Substitutions in a minibinder against a Rotaria DUF4476 protein

The target is a DUF4476 domain-containing protein from Rotaria.

Target sequence: MNSSMFDYLVRTVKKNNCPIYQMETIQVAIGAAGQVSGSQVAQLLKSVSTDDDKLELAKMAYGYAVDPASYATIVGETFSSSYTKAVLNAYIQRHW

Starting binder sequence: MESVKEILKKVKEALEKDPKEAIELLAKYDSELKDELIKELIKSYKDPNEREQAFKYALFIVQIKNYLEENPNASEEEVAEVGLEFYRDIFENN

Modelled complex:
């Protein structure tokens, strides 16, 4: 995602504290932009409160990742639990 | 019956002419139709410039959708005022 799109997305997500609307906004934005980096996903996930929601977004965003080799490592650092990191790694190995 | 593509064209034209008109149109559409408009926008990008414009339209529509879902009793004036803030933030702060 280019820096202009990403800056708009970050500001937009910060303005609304509702988890459901944050999740939808991020998913729509990544889909419309068509590409995202692991570091961009990791920054967006800082606004997401639960590992379950972070995992849902991380799985969806992987299909748009420009850096698939490092994605799991970069994004996995945002999770509170090692279990959630392992689930993401398993998902990526399956390539859904 | 109007297709999702024809409806999306109306919304885009309204945004170019008068953002308040676009907000009024989107407020009349249900959440499912707004979701279909967003899906159509995501399909339409072809190059970096088109992707950025589709991104802005999609963000605008989802912000209106989310506001109306969170505020089902908002007045027409309140929706217009909030929608114009979304418009300025997305389209006028380049």
């Amino acid at each position: 995602m280019n820096s202009s799109m990403f800056d708009y997305l970050v500001r937009t997500v910060k303005k609304n504290n509702c988890p459901i609307y944050q999740m939808e906004t991020i998913q729509v934005a990544i889909g419309a932009a068509g590409q995202v980096s692991g570091s961009q996903v990791a920054q967006l996930l800082k606004s997401v409160s639960t590992d379950d929601d972070k995992l849902e977004l991380a799985k969806m965003a992987y299909g748009y990742a420009v850096d698939p080799a490092s994605y799991a490592t970069i994004v996995g650092e945002t999770f509170s639990s090692s279990y959630t990191k392992a689930v993401l790694n398993a998902y990526i190995q399956r390539h859904w | 019956m109007e297709s999702v593509k024809e409806i999306l064209k109306k919304v885009k034209e309204a945004l170019e002419k008068d953002p308040k008109e676009a907000i009024e149109l989107l407020a009349k559409y249900d959440s499912e139709l707004k979701d279909e408009l967003i899906k159509e926008l995501i399909k339409s990008y072809k190059d970096p410039n088109e992707r950025e414009q589709a991104f802005k339209y999609a963000l605008f529509i989802v912000q209106i959708k989310n506001y109306l879902e969170e505020n089902p009793n908002a007045s027409e004036e309140e929706v217009a005022e909030v929608g114009l803030e979304f418009y300025r933030d997305i389209f006028e702060n380049n």

Every structure and binding outcome described here is computed, and none is measured.

The first candidate carries Ile90Val and Asn93Phe, which together appear beneficial to predicted binding. The binder's Asn93, in a loop, has no lasting contact with the target, whereas Phe93 lies against the target's Ser4, Met5 and Tyr8. In binder helix 5, Val90 rests on the Tyr8 that Ile90 only grazes. The added nonpolar contact plausibly outweighs a lost salt bridge between binder Asp89 and target Arg11, although neither substitution can be credited alone. This candidate becomes the parent sequence, the best design so far, on which the next is built and against which it is judged.

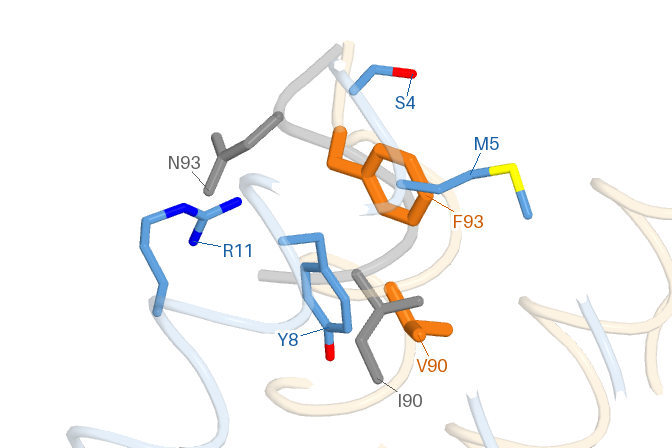
Asn93Phe and Ile90Val beside target Ser4, Met5, Tyr8 and Arg11, with old side chains in gray, new ones in orange and target residues in blue. Throughout, dashed lines are the polar contacts of just the one model drawn; the text goes by what most predictions agree on, which may be fewer bonds.

Ile42His with Asn94Gln is a large loss for predicted binding. Ile42, in binder helix 3, covers the target's Gly31 and Ala32. His42 keeps these contacts, reaches target Val28 and hydrogen bonds to its backbone, while binder residue 94 skims target Ser4 in either form. Elsewhere, binder Asn66 loses its hydrogen bond to target Glu24. A polar ring may suit this nonpolar patch poorly, but the two substitutions are not separated, and neither is kept.

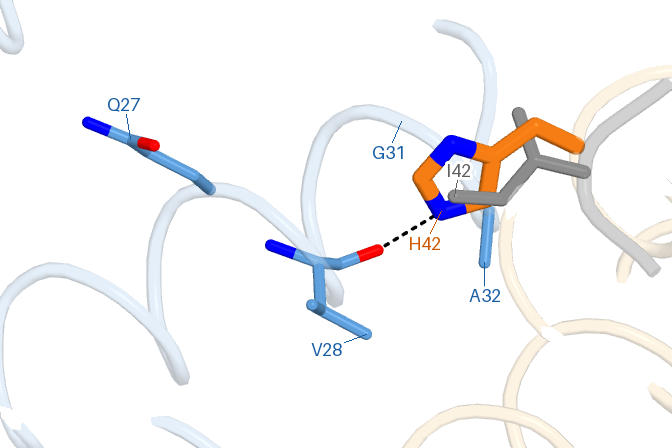
Ile42His near target Gln27, Val28, Gly31 and Ala32.

The binder with Ala58Asp is predicted to bind far less avidly than the parent sequence. Ala58, in binder helix 4, makes only glancing contact with the target's Val28 and Ala32, and with Asp58 the complex cannot be modelled reliably. A carboxylate here would probably give up its surrounding water without finding a polar partner. Ala58 stays.

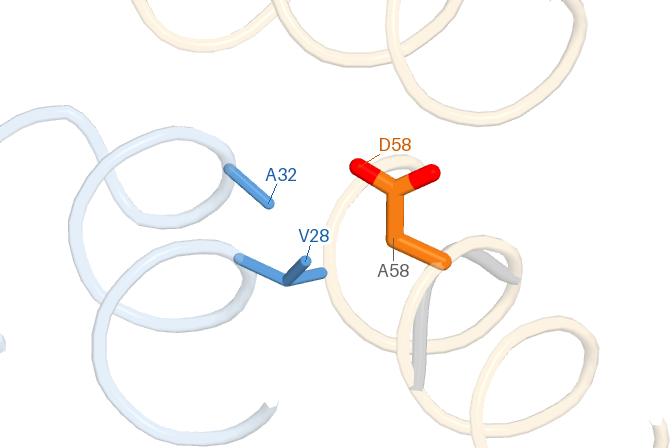
Ala58Asp laid onto the parent's pose, beside target Val28 and Ala32.

Next comes Phe55Tyr, and predicted binding worsens sharply. Phe55, in binder helix 4, nestles against the target's Met5, Tyr8 and Ala29, while the tyrosine version has no dependable placement on the target. The only difference is a hydroxyl group, which suggests that this largely nonpolar site lacks either room or a hydrogen-bonding partner for it. The parent sequence keeps Phe55.

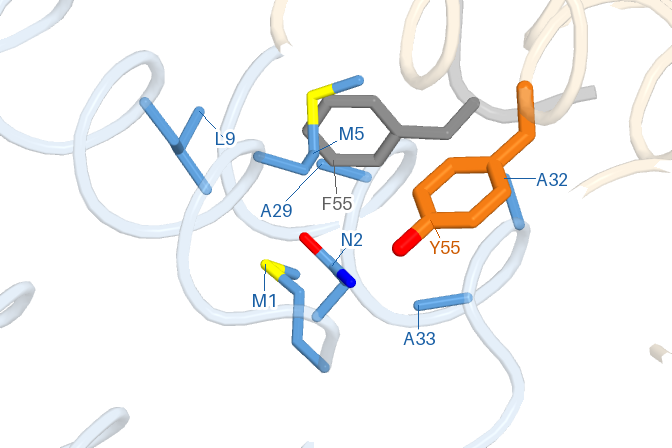
Phe55Tyr among target Met1, Asn2, Met5, Leu9, Ala29, Ala32 and Ala33.

Leu59Arg and Val62Glu, applied together, yield a much looser binder in the prediction. In the parent's helix 4, Leu59 touches the target's Tyr8 and Ala29, and Val62 touches its Glu24. The candidate's position on the target is uncertain, so its new contacts cannot be read. Burying charges is a likely cost, as is placing Glu62 near the acidic Glu24, but the pair cannot tell us which matters more. Both are dropped.

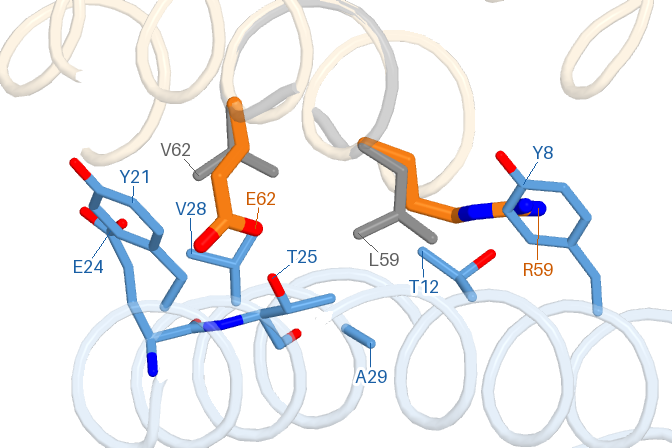
Leu59Arg and Val62Glu laid onto the parent's pose, with target Tyr8, Thr12, Tyr21, Glu24, Thr25, Val28 and Ala29.

Phe55Trp with Val62Tyr appears strongly detrimental to predicted binding. Both enlarge binder side chains that already meet the target, Phe55 at Met5, Tyr8 and Ala29 and Val62 at Glu24, and no trustworthy model of the complex emerges. Crowding would fit the earlier result with Tyr55, though Tyr62 could equally be responsible here. The parent sequence stands.

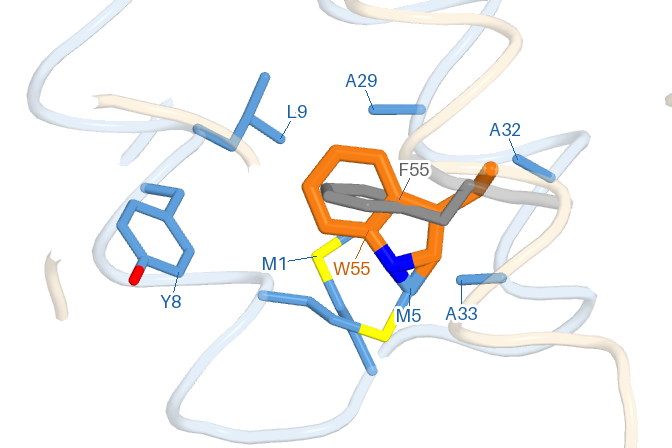
Phe55Trp among target Met1, Met5, Tyr8, Leu9, Ala29, Ala32 and Ala33.

Lys65Tyr is about binding-neutral in the prediction. Lys65, in binder helix 4, forms a salt bridge with the target's Glu24, whereas Tyr65 makes no persistent contact. The binder's Lys34 now pairs with Glu24 instead, which may explain why removing a salt bridge costs so little: another lysine can supply the positive charge. Lys65 is retained.

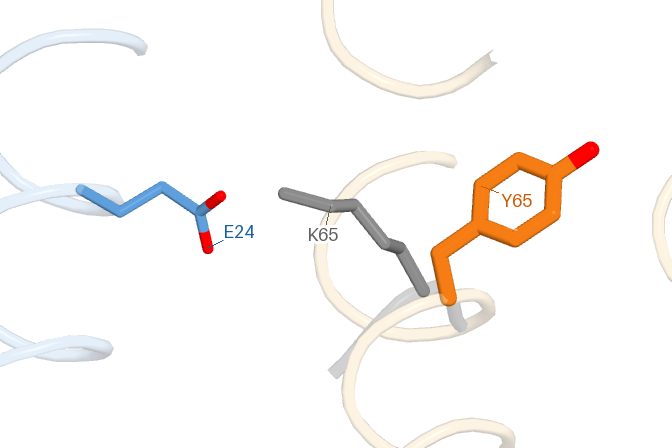
Lys65Tyr beside target Glu24.

With Glu70Leu, the binder is expected to bind about as avidly as the parent sequence. Glutamate and leucine at this helix 4 position both lean on the target's Tyr21. The carbon portion of glutamate may already provide what that ring needs, leaving little for a more hydrophobic residue to add. Glu70 remains.

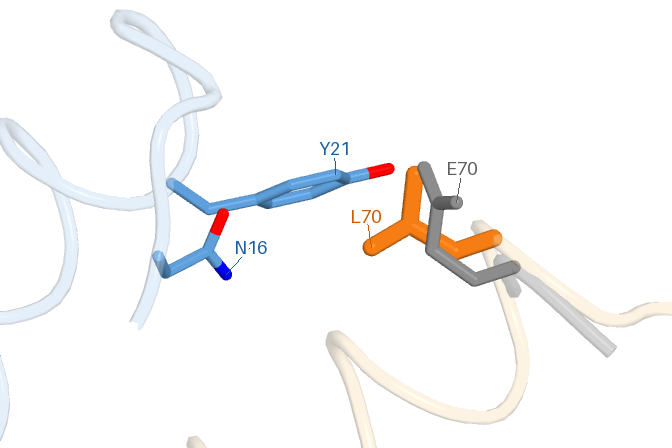
Glu70Leu near target Asn16 and Tyr21.

The next candidate combines Leu59Gln and Phe93Trp, and predicted binding worsens. Binder Gln59 hydrogen bonds to the target's Tyr8 and Tyr21 and touches Thr25, but gives up leucine's contact with Ala29. Binder Trp93 still meets target Met5 and Tyr8 but no longer Ser4. Contacts from binder Glu52, Glu70 and Val90 also disappear as others form. The new hydrogen bonds seem not to repay the disturbed packing, whichever substitution causes it, and neither is carried forward.

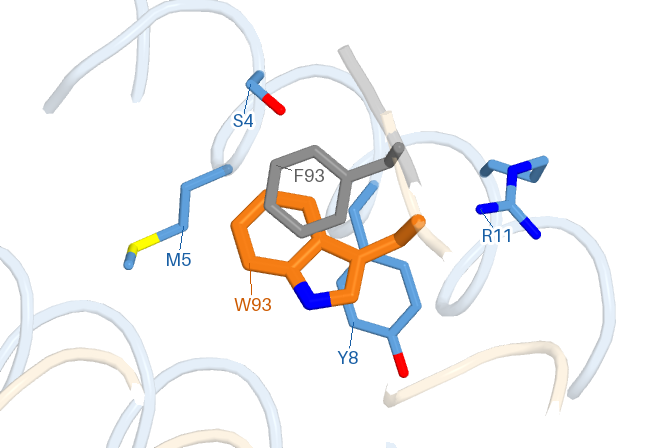
Phe93Trp beside target Ser4, Met5, Tyr8 and Arg11.

Glu52Phe and Ala54Ser together yield a far looser modelled binder. In the parent's helix 4, Glu52 lies along the target's Met5 and Ala54 just brushes its Ala32. The candidate cannot be placed with any certainty. A rigid ring might crowd Met5, or a hydroxyl might be unwelcome beside Ala32, but the contacts do not settle the matter. Both are discarded.

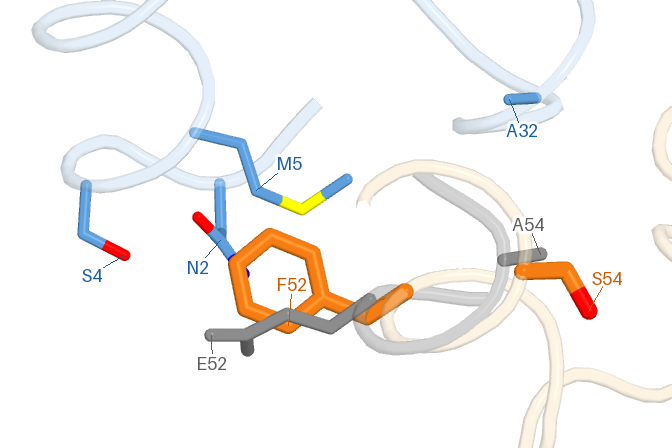
Glu52Phe and Ala54Ser laid onto the parent's pose, with target Asn2, Ser4, Met5 and Ala32.

Arg51Met appears detrimental to predicted binding. Arg51, in binder helix 4, stretches across the target's Ala33 and the loop residue Gly34, while Met51 reaches only Ala33. Binder Phe55 also loses touch with target Tyr8, and binder Asn66 loses its hydrogen bond to target Glu24. The longer arginine may help seat the whole helix, and it stays.

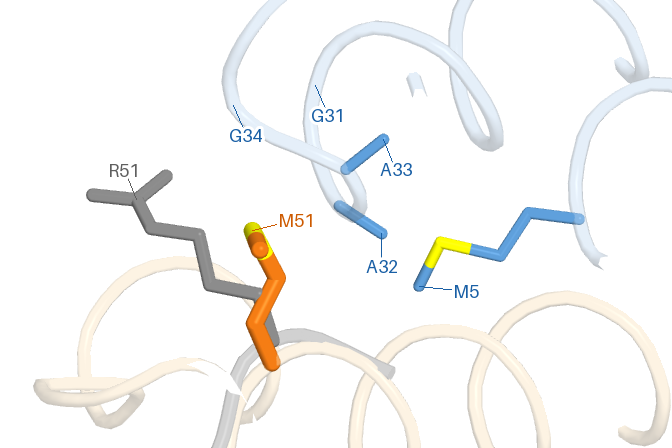
Arg51Met near target Met5, Gly31, Ala32, Ala33 and Gly34.

Glu69Gln with Phe93Arg is a loss for predicted binding. Gln69, in binder helix 4, makes fuller contact with the target's Tyr21 than Glu69 does, but binder Arg93 abandons the patch of target Ser4, Met5 and Tyr8 that phenylalanine covers. The hydrogen bond from binder Asn66 to target Glu24 goes too. Uncovering that patch is a plausible cause, though neither substitution is tested alone. The parent sequence is unchanged.

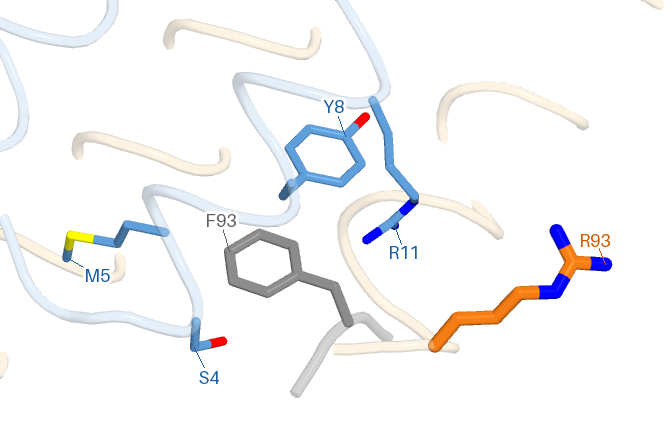
Phe93Arg with target Ser4, Met5, Tyr8 and Arg11.

The binder with Asn66His is predicted to bind more avidly than the parent sequence. Like asparagine, histidine at this helix 4 position touches the target's Tyr21 and hydrogen bonds to its Glu24. What is new is that binder Glu69 now settles against Tyr21 and hydrogen bonds to it. The imidazole ring may offer the tyrosine a broader surface while preserving the polar link, helping its neighbor engage. This candidate becomes the parent sequence.

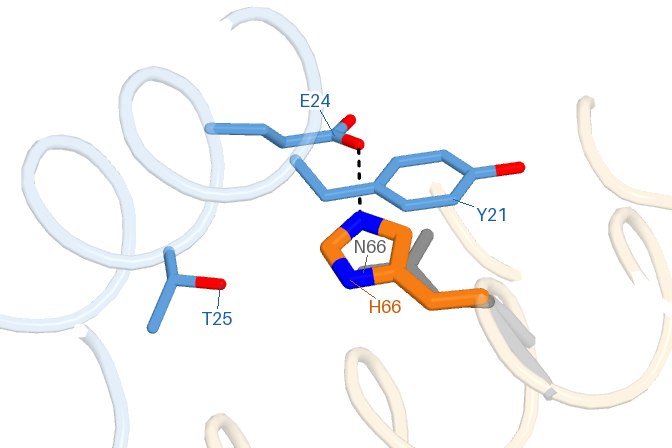
Asn66His beside target Tyr21, Glu24 and Thr25.

When the substitution is Gln63Phe, predicted binding worsens. Gln63, in binder helix 4, hydrogen bonds to the target's Tyr8 and touches Thr12. Phe63 cannot make that bond and lies against target Tyr21 instead. Binder Glu69 loses its hydrogen bond to Tyr21, and binder Phe55 its contact with Tyr8. Although some nonpolar contacts form elsewhere, this position seems better served by a polar group, so Gln63 stays.

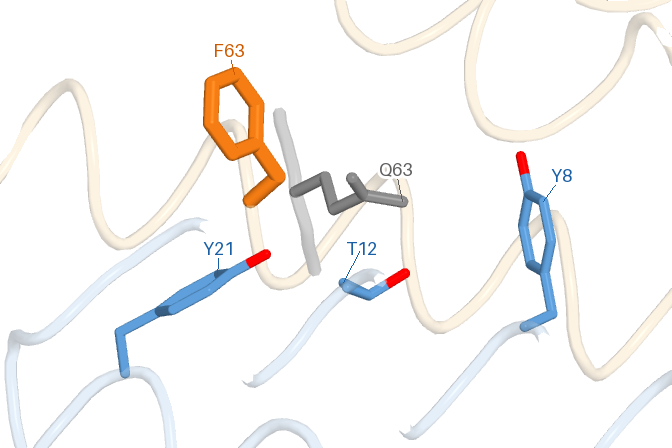
Gln63Phe among target Tyr8, Thr12 and Tyr21.

Glu36Asp and Val62Leu together yield a binder predicted to be roughly equivalent to the parent sequence. Residue 36, in binder helix 3, stays clear of the target in both forms. Binder Leu62 extends valine's contact with target Glu24 to Thr25 and Val28, and binder Asp89 gains a hydrogen bond to target Tyr8, but binder Gln63 lets go of target Thr12. The gains and the loss may cancel, and the pair is not adopted.

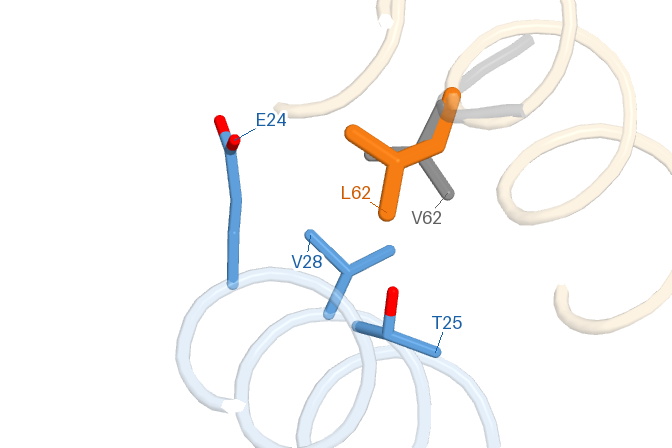
Val62Leu beside target Glu24, Thr25 and Val28.

Val62Leu alone appears inconsequential for predicted binding. The binder's leucine again spans the target's Glu24, Thr25 and Val28, and binder Gln63 again parts from target Thr12, which ties that trade to position 62. There seems to be room for a slightly larger aliphatic side chain but no reward for it. Val62 is kept.

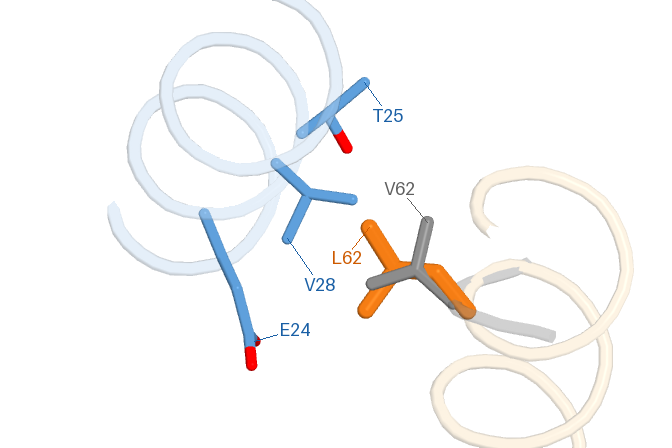
Val62Leu on its own, with target Glu24, Thr25 and Val28.

Glu36Asp by itself is about binding-neutral in the prediction. Neither side chain engages the target from this spot in binder helix 3, and the charge is conserved, so shortening it presumably leaves the interface as it is. Glu36 remains.

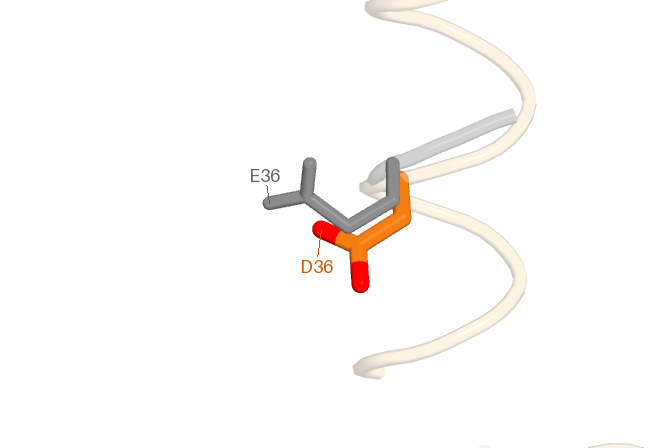
Glu36Asp, with no target residue close enough to draw.

With Lys5Glu, the binder is expected to bind about as avidly as the parent sequence. Position 5, in binder helix 1, has no lasting target contact with either charge, which probably explains the tolerance. A hydrogen bond appears between binder Glu70 and target Tyr21, with no evident link to the substitution. Lys5 stays.

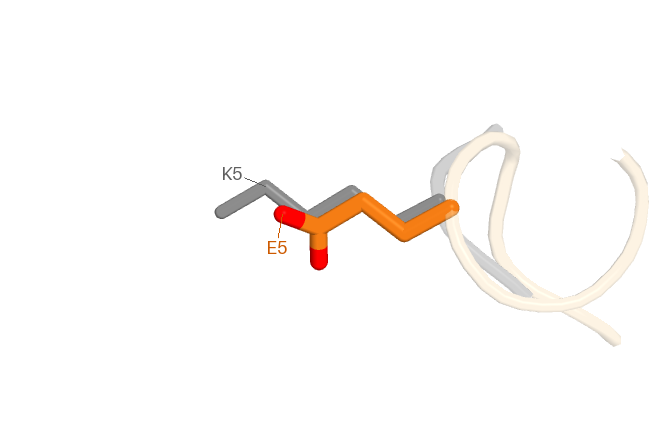
Lys5Glu, with no target residue near enough to be shown.

The best design overall therefore carries Asn66His, Ile90Val and Asn93Phe. Its predicted binding is far better than that of the starting binder, and its interface is modelled with confidence.

Final binder sequence: MESVKEILKKVKEALEKDPKEAIELLAKYDSELKDELIKELIKSYKDPNEREQAFKYALFIVQIKHYLEENPNASEEEVAEVGLEFYRDVFEFN

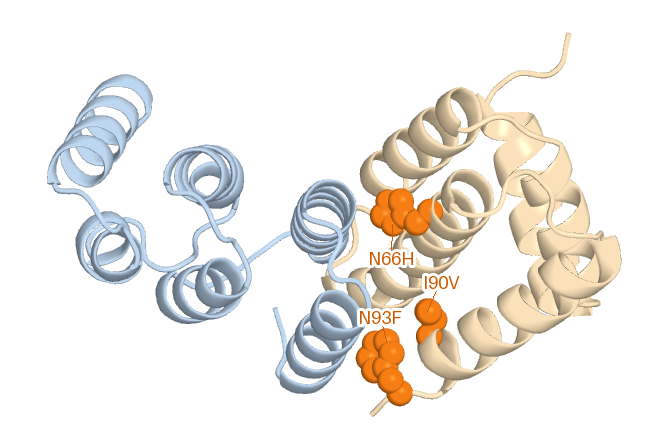
The final complex, with the target in pale blue, the binder in pale orange and the side chains that differ from the start as orange spheres.

The predictions favor a binder that covers the target's Met5, Tyr8 and Val28 to Ala32 with closely fitting nonpolar side chains. Helix 4 carries most of this, with phenylalanine at 55, leucine at 59, a small alanine at 58 and valine or leucine at 62. Binder Ile38 and Ile42 flank it, while Val90 and Phe93 extend the coverage around target Ser4, Met5 and Tyr8. The evidence is most direct for Phe55 and Ala58, since the preferences at 42, 59, 90 and 93 come from paired substitutions.

Around that core, the models favor residues that combine contact with reach or hydrogen bonding: binder Arg51 over target Ala33 and Gly34, Gln63 at target Tyr8, and His66, supported by Glu69, at target Tyr21 and Glu24. A lysine near target Glu24 recurs but need not sit at binder position 65, and the substitutions tried at binder positions 5, 36 and 70 make little difference. The predictions argue against putting charges or polar groups into the nonpolar core, enlarging Phe55, shortening Arg51, or exchanging the hydrogen bond of Gln63 for aromatic bulk.